The target was a bacterial peroxiredoxin.

Target sequence: MKKTLGIYVTSDRHLEQLMLLCKAARKKDVAVKVFFTHEGTRLCTDLQLKELAGMVDVALCKVGFESLKLDESESVLDSKAYSSQSWHAEMIYDCDRYLTF

Starting nanobody (VHH), numbered sequentially along the chain: DVQLVESGGGLVQPGGSLRLSCAASGRSVSNNLMGWFRQAPGKEREFVVAITISGEILDAVSLEGRFTISRDNAKNTVYLQINSLRPEDTAVYYCASEYLLYGGRPSSPDNYDYWGQGTLVTVSS

This is the structural model for those sequences.
């Protein structure tokens, strides 16, 4: 039985809670997709985020990234993770469950 | 300058064991997802095993636990221990690293942005 958890990250204040949730879901063999948007896109420069490598799929709102004038050279995310919010919202909507931070 | 150099390949007998090494430079093995892949002649590159930054080991179920990854942070090196070798294990073995985060599937070669040149393991039939 396949289960997928979608997580919208709209704030930059809950990284530790996000990390704990992702790790717990992976221990239960739940696939995880994380989408960074709004102020949550600021987390793309936090090195702690790399601990999710091998655990989750990540994407971030490209419009939000550009609007906040974030520096791509400081981002830990691959360029393939940058996407429009409408496409990722549609993908997250198809998940079995979703949460918002 | 990021470099991954595999070593330890060679000719082995069925039932034997082999330990491969992947020496990294330019990036720390403890701060990146590290993985091993293999490619047999005429086949696609196949996932073997990976180790996460936290030390969690993620292996291909089809390989029945015969492949074990470990790392030595002081030597900046990752190892692949291969036990109970079979002729179908004959392949070029590649070390890989994911420096920039994208996907959560360590089994996907597309998640890895740095690759070694490979080391050949031949299991005699």
């Amino acid at each position: 039985m396949k289960k997928t958890l979608g997580i919208y990250v709209t704030s930059d204040r809950h990284l530790e809670q996000l990390m704990l949730l992702c790790k717990a879901a992976r221990k239960k063999d739940v696939a995880v997709k994380v989408f960074f948007t709004h102020e949550g896109t600021r987390l793309c420069t936090d090195l702690q985020l790399k601990e999710l490598a091998g655990m989750v799929d990540v994407a971030l709102c490209k419009v939000g990234f550009e609007s906040l004038k974030l520096d791509e050279s400081e981002s830990v995310l691959d360029s393939k993770a940058y996407s429009s919010q409408s496409w990722h919202a549609e993908m997250i909507y198809d998940c079995d469950r979703y949460l918002t931070f | 300058d990021v470099q991954l150099v595999e070593s330890g390949g060679g000719l082995v007998q069925p039932g034997g064991s082999l330990r491969l090494s992947c020496a990294a430079s330019g990036r720390s093995v403890s701060n990146n997802l590290m993985g091993w892949f293999r490619q047999a002649p005429g086949k696609e590159r196949e996932f073997v095993v990976a180790i996460t930054i936290s030390g969690e080991i993620l292996d291909a179920v089809s390989l029945e636990g015969r492949f074990t990854i470990s790392r030595d942070n002081a030597k900046n090196t990752v190892y692949l221990q291969i036990n109970s070798l079979r002729p179908e294990d004959t392949a070029v073995y590649y070390c890989a690293s994911e420096y920039l985060l994208y996907g959560g599937r360590p089994s996907s070669p597309d998640n890895y942005d740095y690759w070694g040149q490979g080391t050949l393991v031949t299991v005699s039939s």

All structures and outcomes described here were computed by a prediction model and may not reflect real binding.

## Mutant 1: Ile53Arg

Ile53, in the binder's CDR2, packed against Lys50 and Glu51 on a target helix. The predicted effect of Ile53Arg on binding was negative, and the starting design remained the parent. The mutant could not be placed reliably on the target. Arginine might have paired with Glu51, but its length and the positive charge of the adjacent Lys50 may have counted against it.

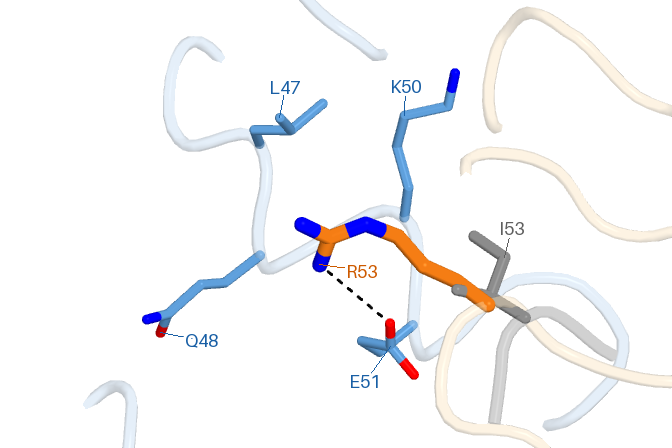
Ile53Arg near target Leu47, Gln48, Lys50 and Glu51, with the old side chain gray, the new one orange and target residues blue. The close-ups each come from a single predicted structure, whose polar contacts are dashed; the text goes by what most predictions agree on, which may be fewer bonds.

## Mutant 2: Gly103Arg

Gly103, in CDR3, only grazed target Gly54, Val56 and Asp57. When Gly103Arg was evaluated, it was predicted to bind more tightly, and it became the parent. The arginine lay against target Asp57 and formed salt bridges with both Asp57 and Glu90. Reaching two carboxylates probably outweighed the nearness of the target's Lys33 and the loss of a few contacts elsewhere.

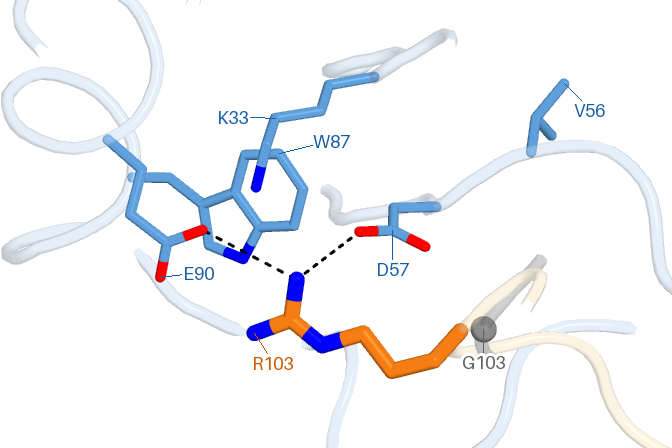
Gly103Arg with target Lys33, Val56, Asp57, Trp87 and Glu90.

## Mutant 3: Leu101Phe

Leu101 of CDR3 packed against target Leu49, Lys50, Ala53 and Leu77, while its backbone hydrogen-bonded to those of Val76 and Asp78. There was reason to expect much weaker binding with Leu101Phe, and leucine was kept. No dependable pose emerged, suggesting that a rigid ring did not fit the space occupied by the branched side chain.

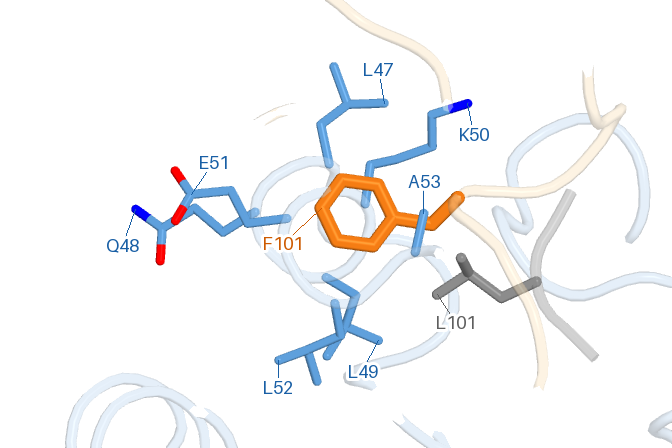
Leu101Phe, overlaid on the parent's pose, near target Leu49, Lys50, Leu52 and Ala53.

## Mutant 4: Arg105Gln

Arg105 of CDR3 formed a salt bridge with target Asp57 but also lay near the like-charged Lys33. Relative to the parent, Arg105Gln seemed to leave predicted complex formation unaffected, and it was not adopted. Glutamine only brushed target Gly54 and Asp57. The lost attraction may have been offset by relief from repulsion.

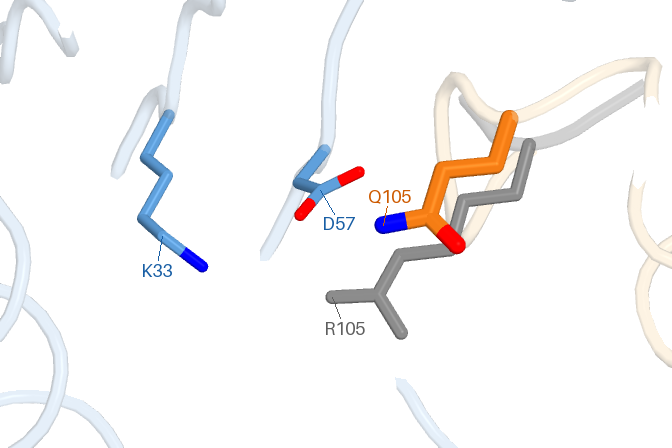
Arg105Gln with target Lys33 and Asp57.

## Mutant 5: Asn31Ile/Leu101Phe

Asn31 of CDR1 made a backbone hydrogen bond to target Lys50, and Leu101 lay among target Leu49, Lys50, Ala53 and Leu77. Judged against the parent, the modelled hold of Asn31Ile/Leu101Phe was far looser, and both substitutions were dropped. Its placement was uncertain, as with Leu101Phe alone, so little could be learned about Ile31.

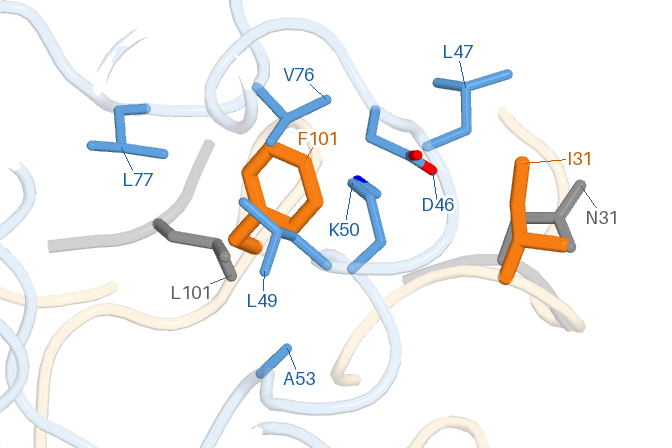
Asn31Ile/Leu101Phe, overlaid on the parent's pose, near target Leu47, Leu49, Lys50, Ala53 and Leu77.

## Mutant 6: Leu101Tyr

The binder's Leu101 sat in a largely nonpolar site between the target's Leu49 helix and Leu77 loop. The computed effect of Leu101Tyr on binding was strongly negative, and the parent stood. Again no trustworthy pose was found. Tyrosine shares phenylalanine's bulk and adds a hydroxyl, so the result supported the inference that aromatic rings fit poorly here.

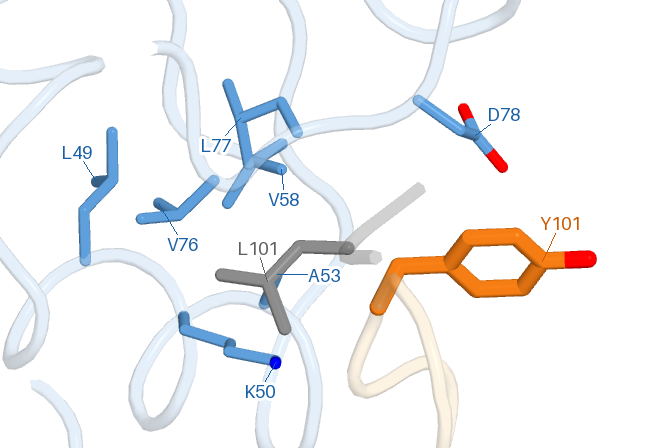
Leu101Tyr with target Leu49, Lys50, Ala53, Val58 and Leu77.

## Mutant 7: Leu100Ile/Leu101Arg

Leu100 of CDR3 rested on target Val76 and Asp78, next to Leu101 and its contacts with Leu49, Lys50, Ala53 and Leu77. On evaluation, Leu100Ile/Leu101Arg was predicted to be a far looser binder, and it was discarded. The model gave no reliable complex. Placing a charge among nonpolar groups at position 101 was a plausible cause, although neither substitution was tested alone.

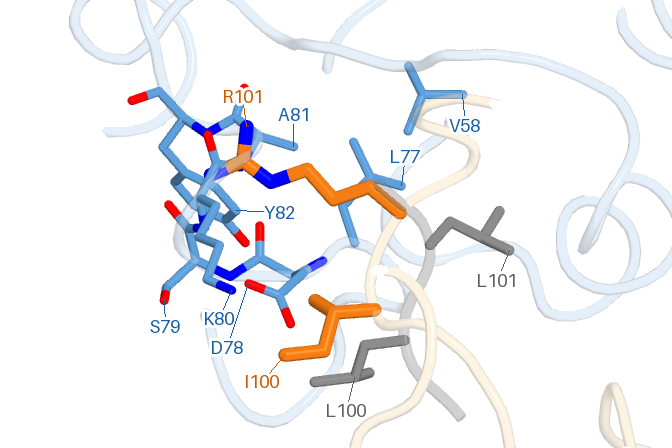
Leu100Ile/Leu101Arg, overlaid on the parent's pose, near target Val58, Leu77, Asp78, Lys80 and Ala81.

## Mutant 8: Arg105Leu

The binder's Arg105 paired with target Asp57, close to Lys33. Binding was expected to be neither stronger nor weaker with Arg105Leu, so arginine stayed. Leucine made only glancing contact with target Gly54. Since polar and nonpolar replacements were both tolerated, this salt bridge appeared to add little, perhaps because the binder's Arg103 already engaged Asp57.

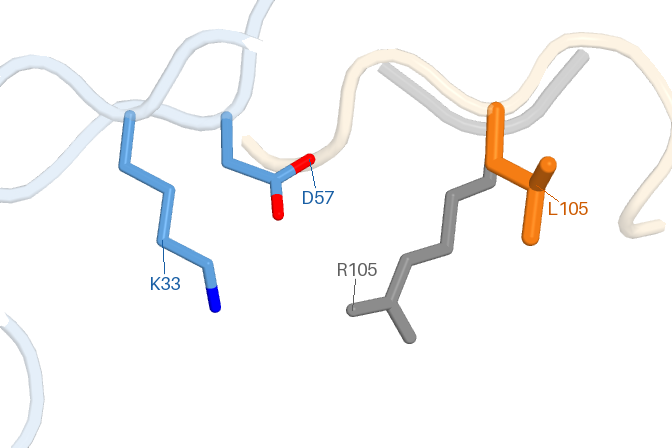
Arg105Leu with target Lys33 and Asp57.

## Mutant 9: Gly104Asp

Gly104 of CDR3 used its backbone to hydrogen-bond with the target's Val56 backbone and with Asp57. Relative to the parent, Gly104Asp seemed to disfavor complex formation strongly in the model, and glycine was retained. The mutant had no well-defined pose. A side chain may have obstructed this close backbone approach, and a carboxylate could also have been repelled by Asp57.

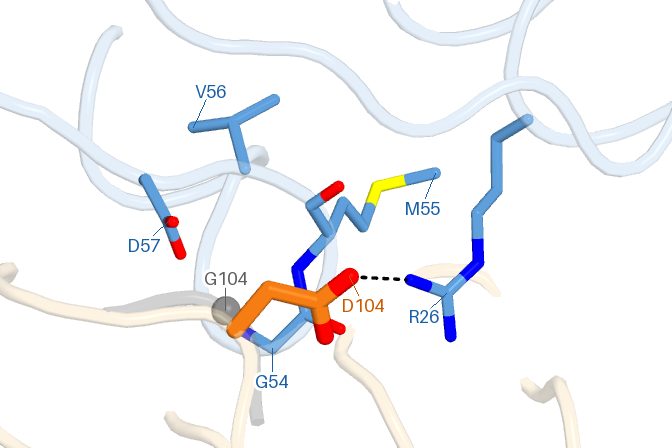
Gly104Asp with target Arg26, Gly54, Met55, Val56 and Asp57.

## Mutant 10: Leu33Arg

The binder's Leu33, in CDR1, made only light contact with target Ala53 and Gly54. The predicted hold of Leu33Arg on the target was far looser than the parent's, and the mutant was set aside. Its position on the target was unresolved. Such sparse contacts did not explain the size of the effect, though leucine may have helped support the binder's own loops.

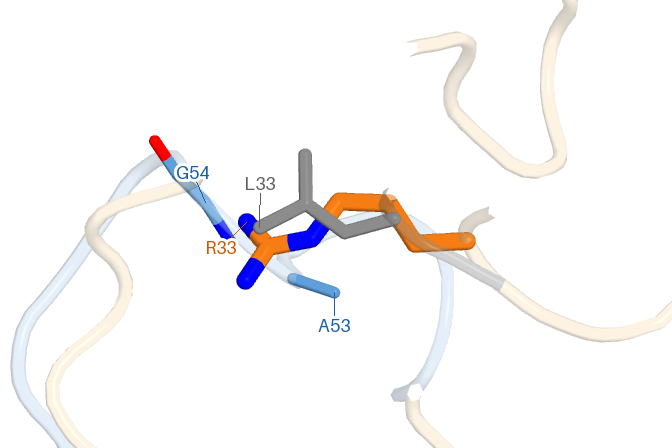
Leu33Arg with target Ala53 and Gly54.

## Mutant 11: Tyr102Trp

Tyr102 of CDR3 packed on target Lys80 and Ala81 and shared a backbone hydrogen bond with Val58. The predicted effect of Tyr102Trp on binding was neutral, and the parent was unchanged. Tryptophan preserved these contacts and also reached target Asp78, but the binder's Asn32 lost its hydrogen bond to target Lys50, and Arg103 its salt bridge to Glu90. The larger ring apparently fitted without a net benefit.

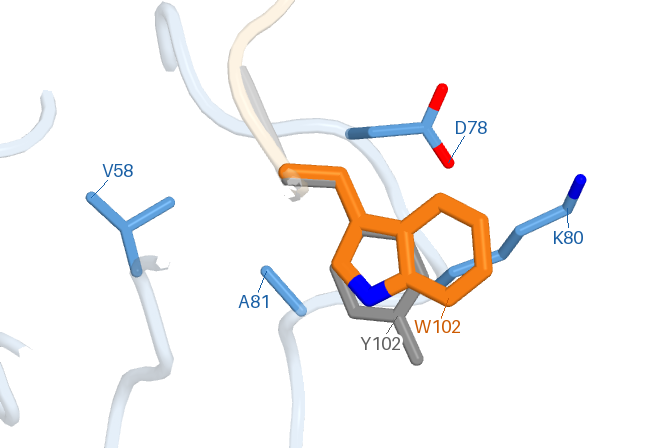
Tyr102Trp with target Val58, Asp78, Lys80 and Ala81.

## Mutant 12: Glu56Trp

Glu56 of CDR2 scarcely contacted target Met55. When evaluated, Glu56Trp was predicted to be the tighter binder, and it became the parent. Tryptophan packed against target Arg26, Lys27 and Met55. The binder's Ile53 regained contact with target Glu51, while Asn32 lost its hydrogen bond to target Lys50. A broad indole ring can lie along the long side chains of arginine and lysine and interact with their charges, which probably explained the gain.

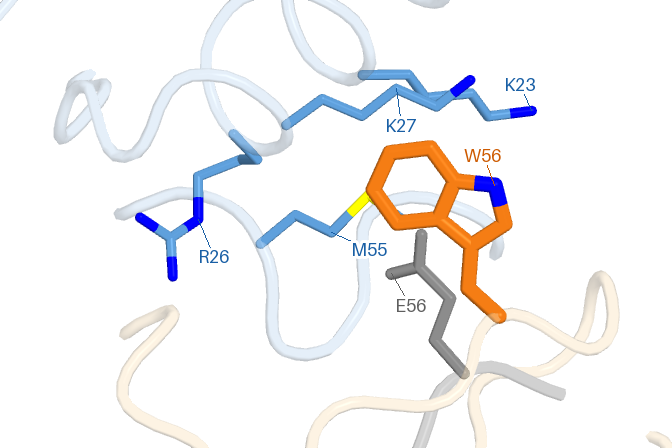
Glu56Trp with target Lys23, Arg26, Lys27 and Met55.

## Mutant 13: Asn31Arg/Ser54Asp

The binder's Asn31 made a backbone hydrogen bond to target Lys50, and Ser54 of CDR2 lightly touched target Lys23 and Glu51. There was reason to expect much stronger binding with Asn31Arg/Ser54Asp, and both substitutions entered the parent. Asp54 formed a salt bridge with target Arg26, and Arg31 kept the backbone bond. The binder's Asn32 recovered its hydrogen bond to Lys50, while Trp56 lost contact with target Met55. An acid facing the basic helix offered a likely explanation, but the two contributions could not be separated.

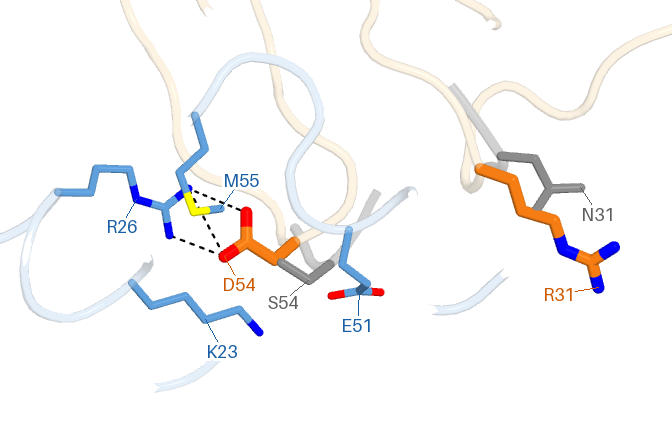
Asn31Arg/Ser54Asp, with target Lys23, Arg26, Glu51 and Met55 drawn.

## Mutant 14: Tyr99Gln/Pro106Thr

In CDR3, Tyr99 made a backbone hydrogen bond to target Lys50, and Pro106 rested on target Gly54. Relative to the parent, Tyr99Gln/Pro106Thr was predicted to disfavor complex formation strongly, and neither substitution was kept. Both new residues retained the old contacts. However, the binder's Asp54 and Trp56 both lost target Arg26, with Asp54 pairing with Lys23 instead. Removing the aromatic ring, the rigid proline or both may have shifted how the binder sat.

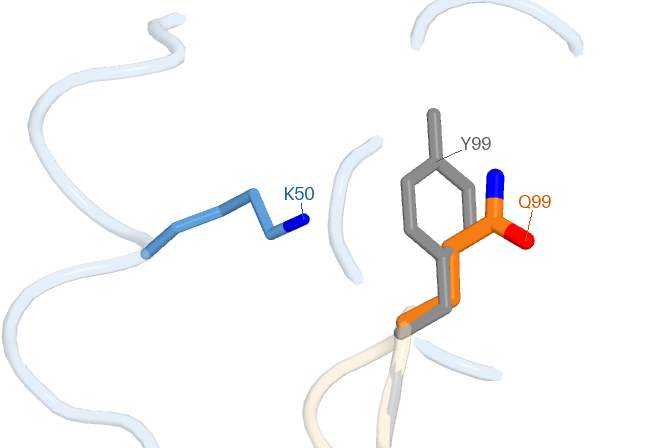
The Tyr99Gln substitution with target Lys50.

## Mutant 15: Pro109Glu

Pro109 of CDR3 had no persistent contact with the target. Judged against the parent, the computed hold of Pro109Glu was far looser, and proline stayed. Glutamate made no lasting contact either, and the small changes around target Leu77 and Asp78 did not account for the result. Proline restricts the backbone and may have kept CDR3 in a suitable shape.

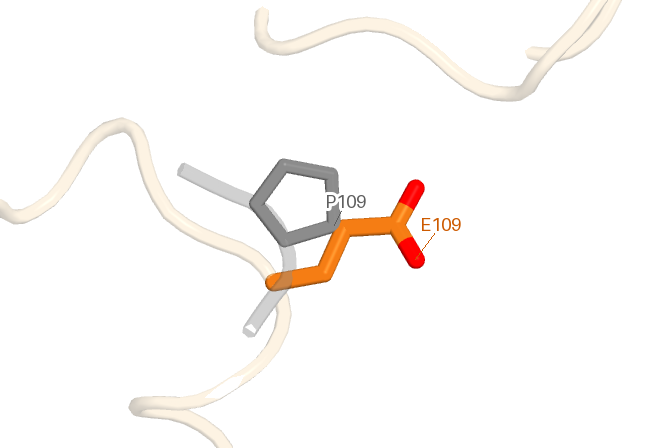
Pro109Glu, with no target residue near enough to be drawn.

## Mutant 16: Leu100Val

The binder's Leu100 packed against Val76 and Asp78 in a target loop. The modelled effect of Leu100Val on binding was negative, and leucine was retained. Valine touched both residues as well as Leu77, while the binder's Arg105 lost its salt bridge to target Asp57. That bridge had seemed dispensable, so the contacts gave no clear explanation. The shorter, β-branched side chain may have fitted less closely.

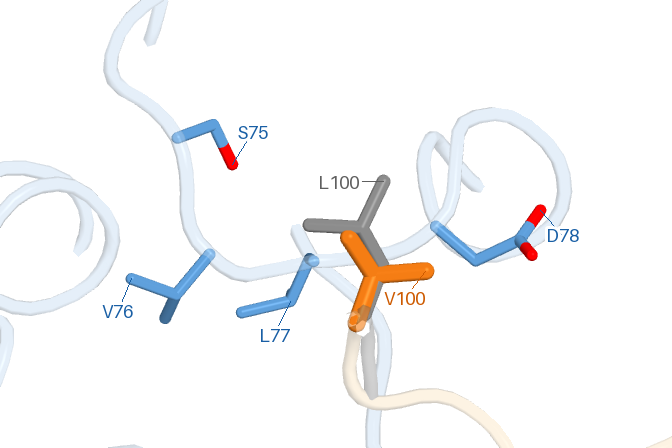
Leu100Val with target Ser75, Val76, Leu77 and Asp78.

## Mutant 17: Asn32Asp/Ile53Val

Asn32 of CDR1 hydrogen-bonded to target Lys50, and the binder's Ile53 packed on Lys50 and Glu51. On evaluation, Asn32Asp/Ile53Val was predicted to bind about as tightly as the parent, and it was not carried forward. Asp32 formed a salt bridge with Lys50, whereas Val53 touched only Glu51. The binder's Arg31 exchanged its backbone bond for packing on target Leu47 and Lys50, its Arg27 came near the like-charged Lys50, and its Arg105 lost target Asp57. Gains and losses may have cancelled.

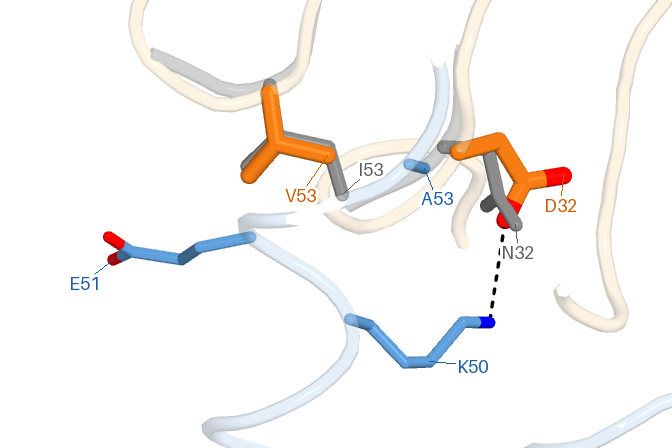
Asn32Asp/Ile53Val with target Lys50, Glu51 and Ala53.

## Mutant 18: Trp56Leu

The binder's Trp56 lay against target Arg26 and Lys27. There was reason to expect much weaker binding with Trp56Leu, and tryptophan stayed. Leucine made no stable target contact, and the binder also lost the Asp54 salt bridge to target Arg26 and the Arg31 backbone bond to target Lys50. Hydrophobicity alone seemed insufficient; the reach and flat face of the ring probably mattered.

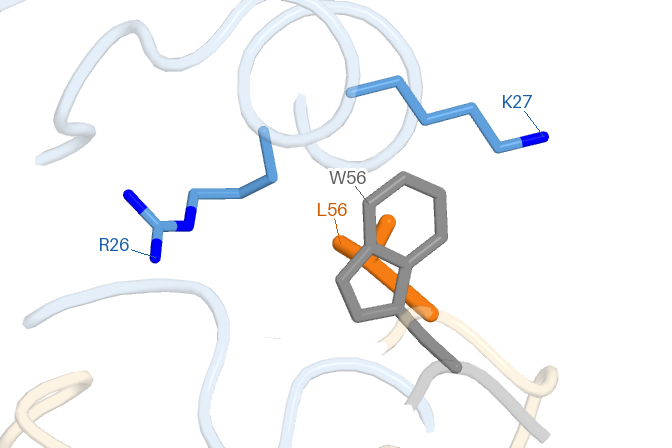
Trp56Leu with target Arg26 and Lys27.

## Mutant 19: Arg103Asn

The binder's Arg103 formed salt bridges with target Asp57 and Glu90, near Lys33. Relative to the parent, Arg103Asn seemed to disfavor predicted complex formation strongly, and arginine was kept. Asparagine, like the original glycine, only skimmed target Gly54, Val56 and Asp57, and the binder's Arg31 lost its backbone bond to target Lys50. Both length and positive charge appeared useful for engaging the two acids.

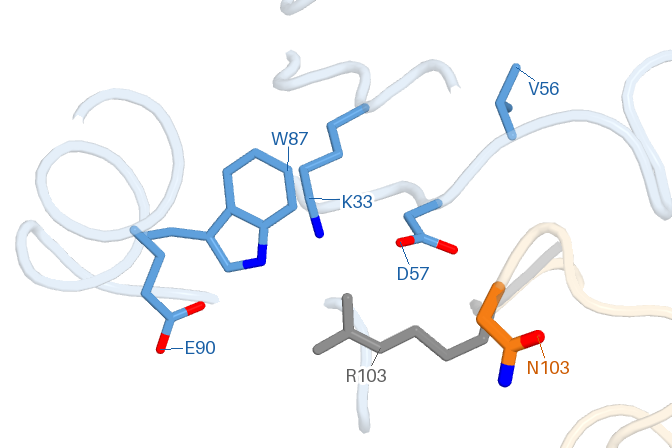
Arg103Asn with target Lys33, Val56, Asp57, Trp87 and Glu90.

## The resulting design

The best design was mutant 13, which carried Asn31Arg/Ser54Asp/Glu56Trp/Gly103Arg. Its interface was modelled with confidence, and it was predicted to bind far better than the starting nanobody.

Final sequence: DVQLVESGGGLVQPGGSLRLSCAASGRSVSRNLMGWFRQAPGKEREFVVAITIDGWILDAVSLEGRFTISRDNAKNTVYLQINSLRPEDTAVYYCASEYLLYRGRPSSPDNYDYWGQGTLVTVSS

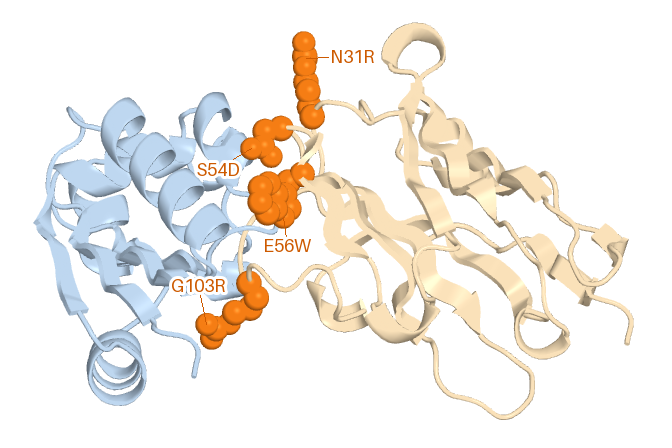
The final complex, with the target pale blue, the binder pale orange and the side chains that differ from the start shown as orange spheres.

The predictions favored an interface centered on CDR3, where the backbones of Leu101, Tyr102 and Gly104 bonded to target Val56, Val58, Val76 and Asp78. They favored leucine at binder positions 100 and 101, either tyrosine or tryptophan at 102, glycine at 104, and a long, positive side chain at 103 to reach target Asp57 and Glu90. Position 105 was tolerant.

Opposite the target's Arg26 and Lys27, the predictions favored a large aromatic ring at binder position 56. Asp54 suited the same basic patch, although its benefit was seen only together with Arg31. Binder residues 31, 32, 53 and 99 gathered around target Lys50.

The predictions argued against aromatic rings, and probably charge, at binder position 101, as well as valine at 100, aspartate at 104, arginine at 33 or 53, and smaller residues at 56 or 103. They also disfavored replacing Tyr99 and Pro106 together, and favored keeping Pro109 even though it made no steady contact with the target.